Client: The target is DNA topoisomerase IV, possibly just one domain: MKKIVLLIPILLLFTACYSPQRDCVQFKTGSFQFESYLNGELVTSTFVRNDSIEIDRFQGKTDTSSVRWINDCEYIVKNLNPKNMAEEKPLHIKILTTDRNSYTFEYGLVGQTKKQKGSVTKID

The starting nanobody, numbered sequentially along its chain, is: QVQLVETGGGLVQTGGSLRLSCKASGRTSDIDYMGWFRQAPGKERDFVAKIDLDNDSKTYADSVKGRFTISRDNASNMVYLLMNNLKPEDTAVYYCAATELFISPTKVRPAKTYWGQGTQVTVSS

The two are predicted to dock like this:
Amino acid sequence: MKKIVLLIPILLLFTACYSPQRDCVQFKTGSFQFESYLNGELVTSTFVRNDSIEIDRFQGKTDTSSVRWINDCEYIVKNLNPKNMAEEKPLHIKILTTDRNSYTFEYGLVGQTKKQKGSVTKID
Amino acid sequence: QVQLVETGGGLVQTGGSLRLSCKASGRTSDIDYMGWFRQAPGKERDFVAKIDLDNDSKTYADSVKGRFTISRDNASNMVYLLMNNLKPEDTAVYYCAATELFISPTKVRPAKTYWGQGTQVTVSS
């Protein structure tokens, strides 16, 4: 009985180390929708990602960027045709949680400590 | 609602040095970059230098690399331009600028740029 009680704490430690897995790989490619607020209004962008390219469409404008995955859940976005120094800055995206057709993430400029959070829906 | 005030301009001889200062006031927490532009008589406003206020990364125009140094004091909201080895071609009105960025998960854009009133730098031969 005392040996069985000791084994129960060890088993609980293994279950406490188990975290819900993110299934980030399913989001490496596809079509996505991001919604945010701009000046109090809900705005929407859509983007398509494949192995190495992301194409964003927002308010009638298109941007094409490279995508480089650091690991299964983090990637870098860099504009392929920047028109100014701001557009040259790479973005770091980290997927935080995943669901069947959506993920939450944080993002910001590479090299900055300031981060924002959002969610994306896969629409295909 | 950001105000920028430049100081430190003046007359200096060729080969001399000058330090410009820019004080930012108002709602400065959203500013991503501060920097300097210059405009000589009859010419377009040209980029000189900028500093990233989050990580201190610095960018210079080719014409000033090795001669000019941008720096900042975060505690006082001050940005400086140290100008060494000045040439007559450096004569211009120097403007401090502050830029807010639009940052989304797919793109980065300039959103707003604030300008100071300018300070004259004159380099005599």

Consultant: All structures and outcomes here come from prediction and may not reflect real binding.

Client: I'm curious whether the nanobody swaps S104D/R109W leave the target bound more firmly.

Consultant: No, far less firmly, by prediction. In CDR3, S104 only grazes target L91 and Y107, while R109 forms salt bridges with target D63 and E87. The variant has no reliable placement, and either swap could be responsible.

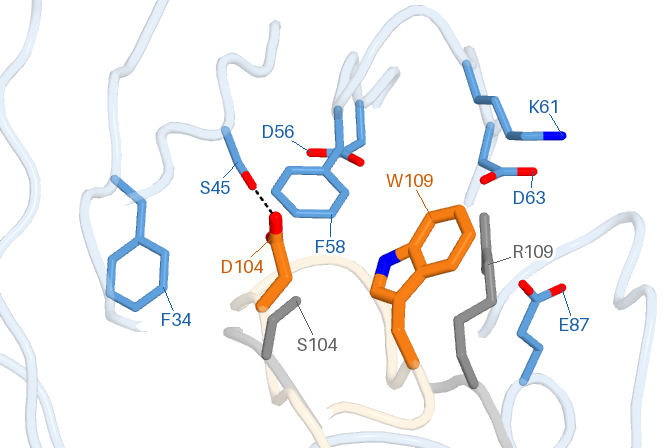
S104D/R109W near target F34, D63 and E87, with old side chains gray, new ones orange and target residues blue. The close-ups each come from a single predicted structure, whose polar contacts are dashed; the text follows the consensus of the predictions, so the two can differ.

Client: Does K107L compromise binding relative to the baseline?

Consultant: No, it's a predicted match. CDR3's K107 pairs with target D56 and rests against F58. Leucine keeps only the F58 contact, suggesting that nonpolar packing suffices here. The baseline stays.

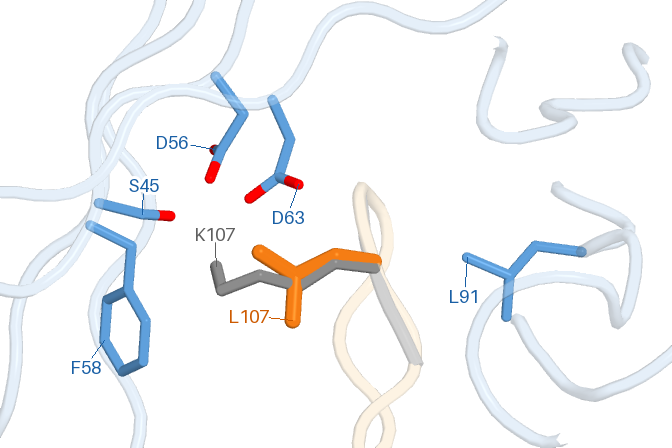
K107L with target D56 and F58.

Client: Would D52T/L101E disrupt binding?

Consultant: Yes, severely in the model, which finds no dependable pose. CDR2's D52 forms a salt bridge with target K89 and hydrogen-bonds to Q112, while CDR3's L101 lies against that same lysine. Both of these K89 partners change, so I can't separate their effects.

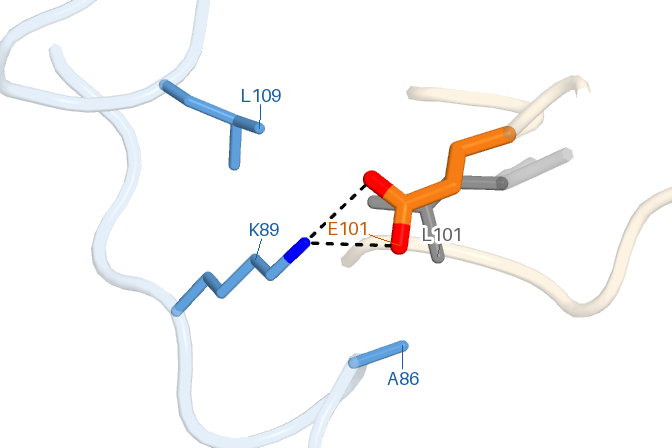
L101E with target A86, K89 and L109.

Client: Any binding benefit from L101T alone?

Consultant: None. It's a major predicted liability, leaving the pose uncertain. Threonine is shorter and more polar, so it probably can't replace leucine against the hydrocarbon stem of target K89.

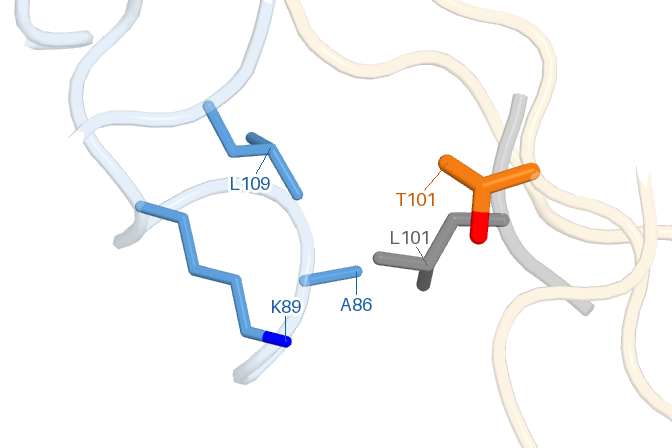
L101T with target A86, K89 and L109.

Client: Comment on whether D54T/T106Y favours or disfavours binding.

Consultant: It strongly disfavours predicted binding, and no trustworthy pose emerges. CDR2's D54 hydrogen-bonds to target T113. CDR3's T106 sits against target F47 and hydrogen-bonds to D56. Lost bonds or crowding by tyrosine could each contribute.

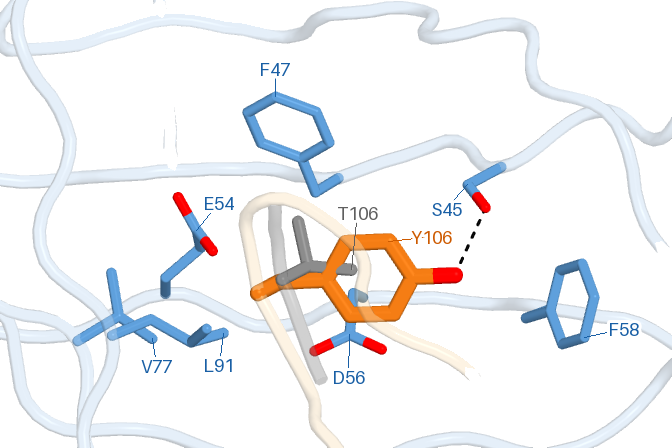
T106Y with target F47, D56 and F58.

Client: Is the target held more firmly with Y33H?

Consultant: No, about as firmly, the model suggests. CDR1's Y33 touches and hydrogen-bonds to target K89, whereas histidine makes no lasting contact. Binder D32 also loses its salt bridge to target K114. Those contacts appear dispensable here, but the baseline stays.

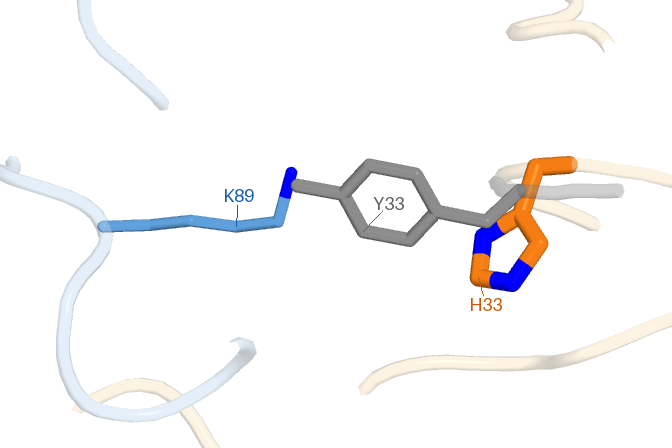
Y33H with target K89.

Client: Does R109W by itself compromise binding?

Consultant: Yes, it compromises predicted binding. Tryptophan gives up arginine's salt bridges to target D63 and E87 and leans on F58. Binder K107 takes over those acids but leaves target D56 and F58, so the bulky ring may be displacing a useful neighbour.

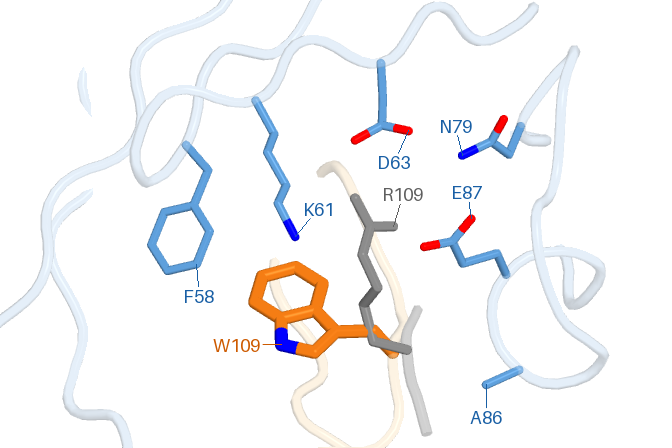
R109W with target F58, D63 and E87.

Client: Would D52E disrupt binding?

Consultant: No, it enhances predicted binding and becomes the baseline. Glutamate keeps the salt bridge to target K89 and the hydrogen bond to Q112, perhaps with better geometry from its longer reach. Elsewhere, binder Y33 loses its hydrogen bond to K89, and binder R109 no longer sits near the like-charged target K61.

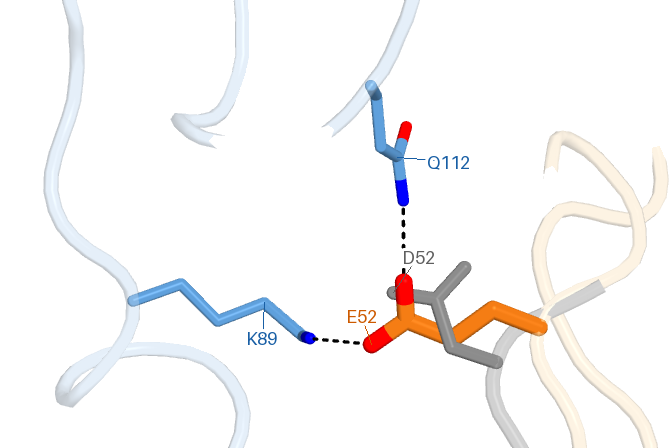
D52E with target K89 and Q112.

Client: Any binding benefit from Y33D/S57A/R109T?

Consultant: Yes, a predicted benefit, and all three carry forward. D33 replaces tyrosine's packing on target K89 with a salt bridge. CDR2 position 57 has no stable contact either way. T109 gives up the bridges to target D63 and E87, just brushing A86 and E87. Meanwhile, binder K107 switches from target D56 to D63, and binder K50 settles against target M85. Another acid beside K89 makes chemical sense, but no swap earns the credit alone.

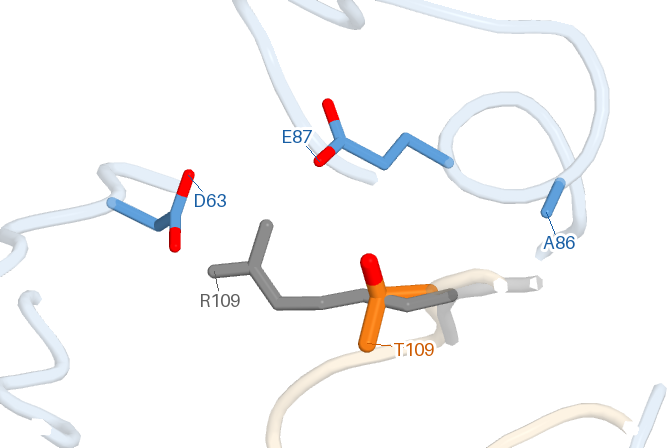
R109T with target D63, A86 and E87.

Client: Comment on whether L101A favours or disfavours binding.

Consultant: It heavily disfavours binding in the prediction, with no credible pose. Alanine removes most of the side chain that meets target K89. Together with the threonine result, that suggests leucine's nonpolar bulk matters.

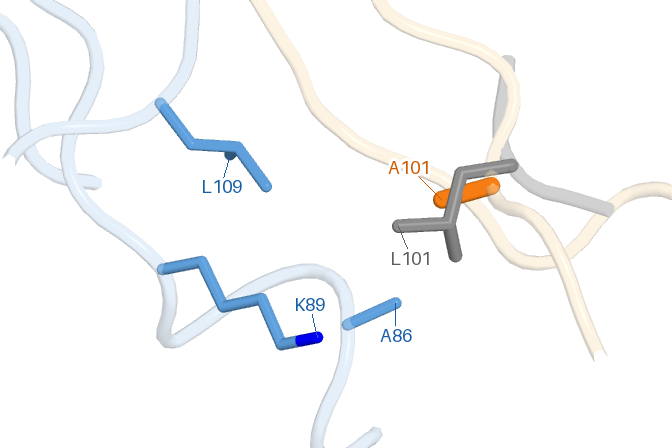
L101A with target A86, K89 and L109.

Client: I'd like to know whether F102Y/A111K leaves the target bound more firmly.

Consultant: Yes, more firmly as modelled, making this the new baseline. In CDR3, Y102 keeps phenylalanine's contacts with target L38 and F58. K111 lies along L38, which alanine scarcely reaches, and binder K107 gains a salt bridge to target E87. These added contacts may explain the gain, though neither swap is isolated.

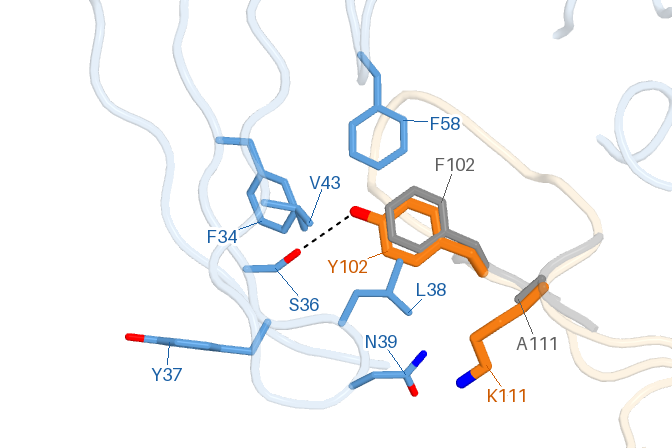
F102Y/A111K with target L38, N39 and F58.

Client: Does N55F compromise binding relative to that baseline?

Consultant: Yes, the predicted loss is large. CDR2's N55 hydrogen-bonds to the backbone of target G111. Phenylalanine can't make that bond and hardly reaches the glycine, while binder K50 loses contact with target M85. This target loop seems to need a polar partner.

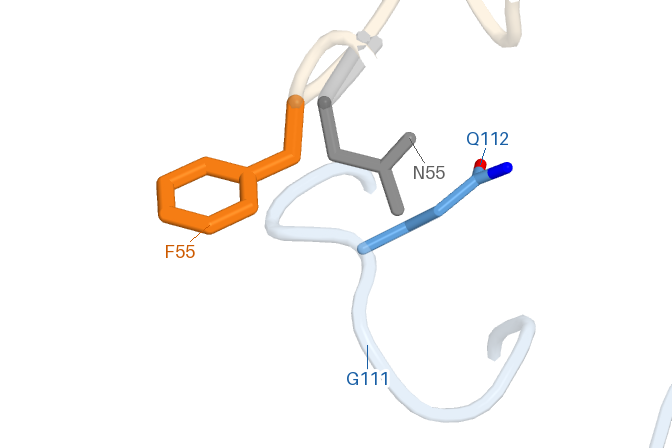
N55F with target G111 and Q112.

Client: Would I103F disrupt binding?

Consultant: Yes, binding is expected to weaken. Phenylalanine keeps this CDR3 position against target Y107 and L109, adding contact with Q116 and a backbone hydrogen bond to Y107. However, binder L101 comes away from target K89. The larger ring may shift the loop at a cost that outweighs its new contacts.

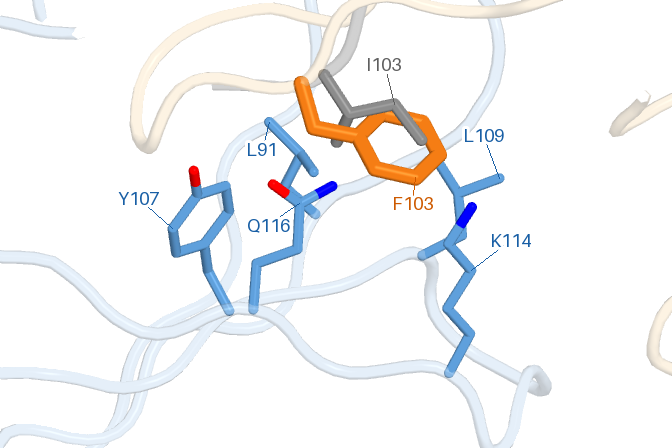
I103F with target Y107, L109 and Q116.

Client: Any binding benefit from D54W?

Consultant: None. It's a predicted liability. Aspartate hydrogen-bonds to target T113 and the backbone of T113 and K114, whereas tryptophan merely rests on G111 and Q112. Binder E52 and N55 also lose their hydrogen bonds to that loop, so packing apparently can't replace the polar network.

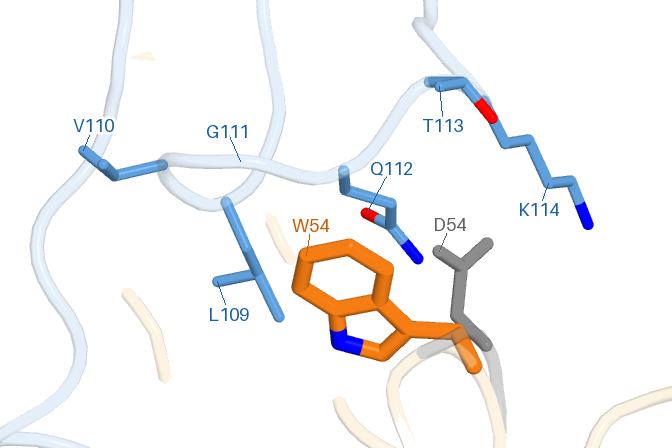
D54W with target G111, Q112, T113 and K114.

Client: Comment on whether L101F/T109N/P110M favours or disfavours binding.

Consultant: It sharply disfavours computed binding. F101 reaches target A86 and L109 as well as K89, and N109 hydrogen-bonds to E87. But M110 only skims target N84 and A86, where proline sits snugly. Binder S104 and K111 lose their packing on target F34 and L38 respectively, and binder K107 trades target E87 for D56. Losing proline's rigidity might unsettle CDR3, but the blame can't be assigned.

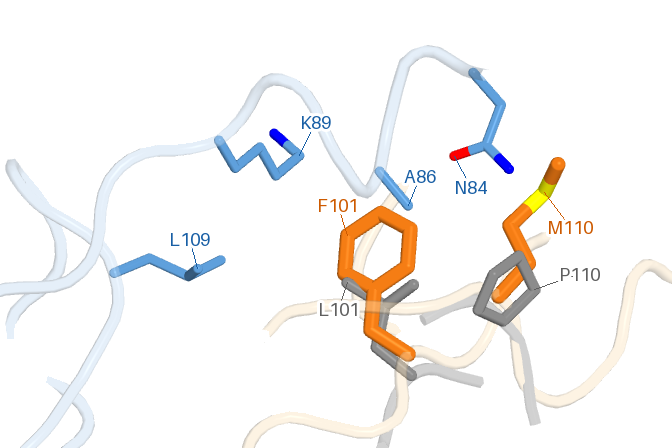
L101F/P110M with target N84, A86, K89 and L109.

Client: Which design comes out best, and what does this target want?

Consultant: The best carries Y33D/D52E/S57A/F102Y/R109T/A111K, with a confidently modelled interface and far better predicted binding than the start: QVQLVETGGGLVQTGGSLRLSCKASGRTSDIDDMGWFRQAPGKERDFVAKIELDNDAKTYADSVKGRFTISRDNASNMVYLLMNNLKPEDTAVYYCAATELYISPTKVTPKKTYWGQGTQVTVSS

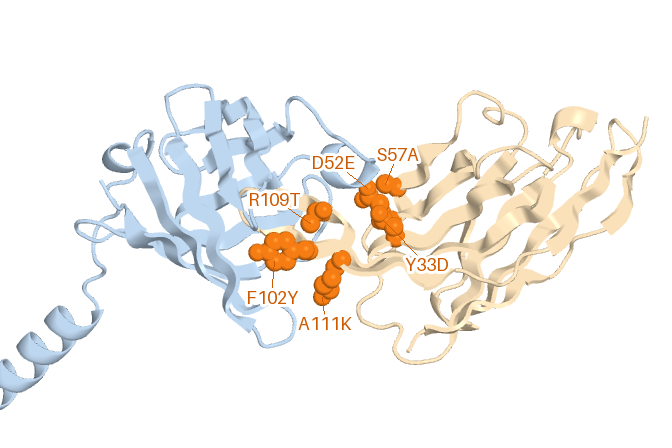
The final complex, with the target pale blue, the binder pale orange and side chains that differ from the start as orange spheres.

Consultant: Around target K89, the predictions favour leucine at binder position 101 and glutamate at 52, with aspartate at 33 as part of a successful combination. Along the target loop from G111 to K114, they favour small hydrogen-bonding side chains, namely binder D54 and N55.

CDR3 supplies most of the packing. The favoured design puts Y102 and K111 against target L38, I103 and P105 against target Y107, V108 against target L91, and P110 against target A86. Binder T106 hydrogen-bonds to target D56. Of these, only I103 is varied alone, so the others' individual needs are less certain. Binder positions 33 and 107 tolerate losing their polar contacts in the starting design, and 109 need not stay charged.

The predictions argue against shrinking binder L101 or putting bulky aromatics at 54, 55, 103 or 109, even where the ring finds new contacts.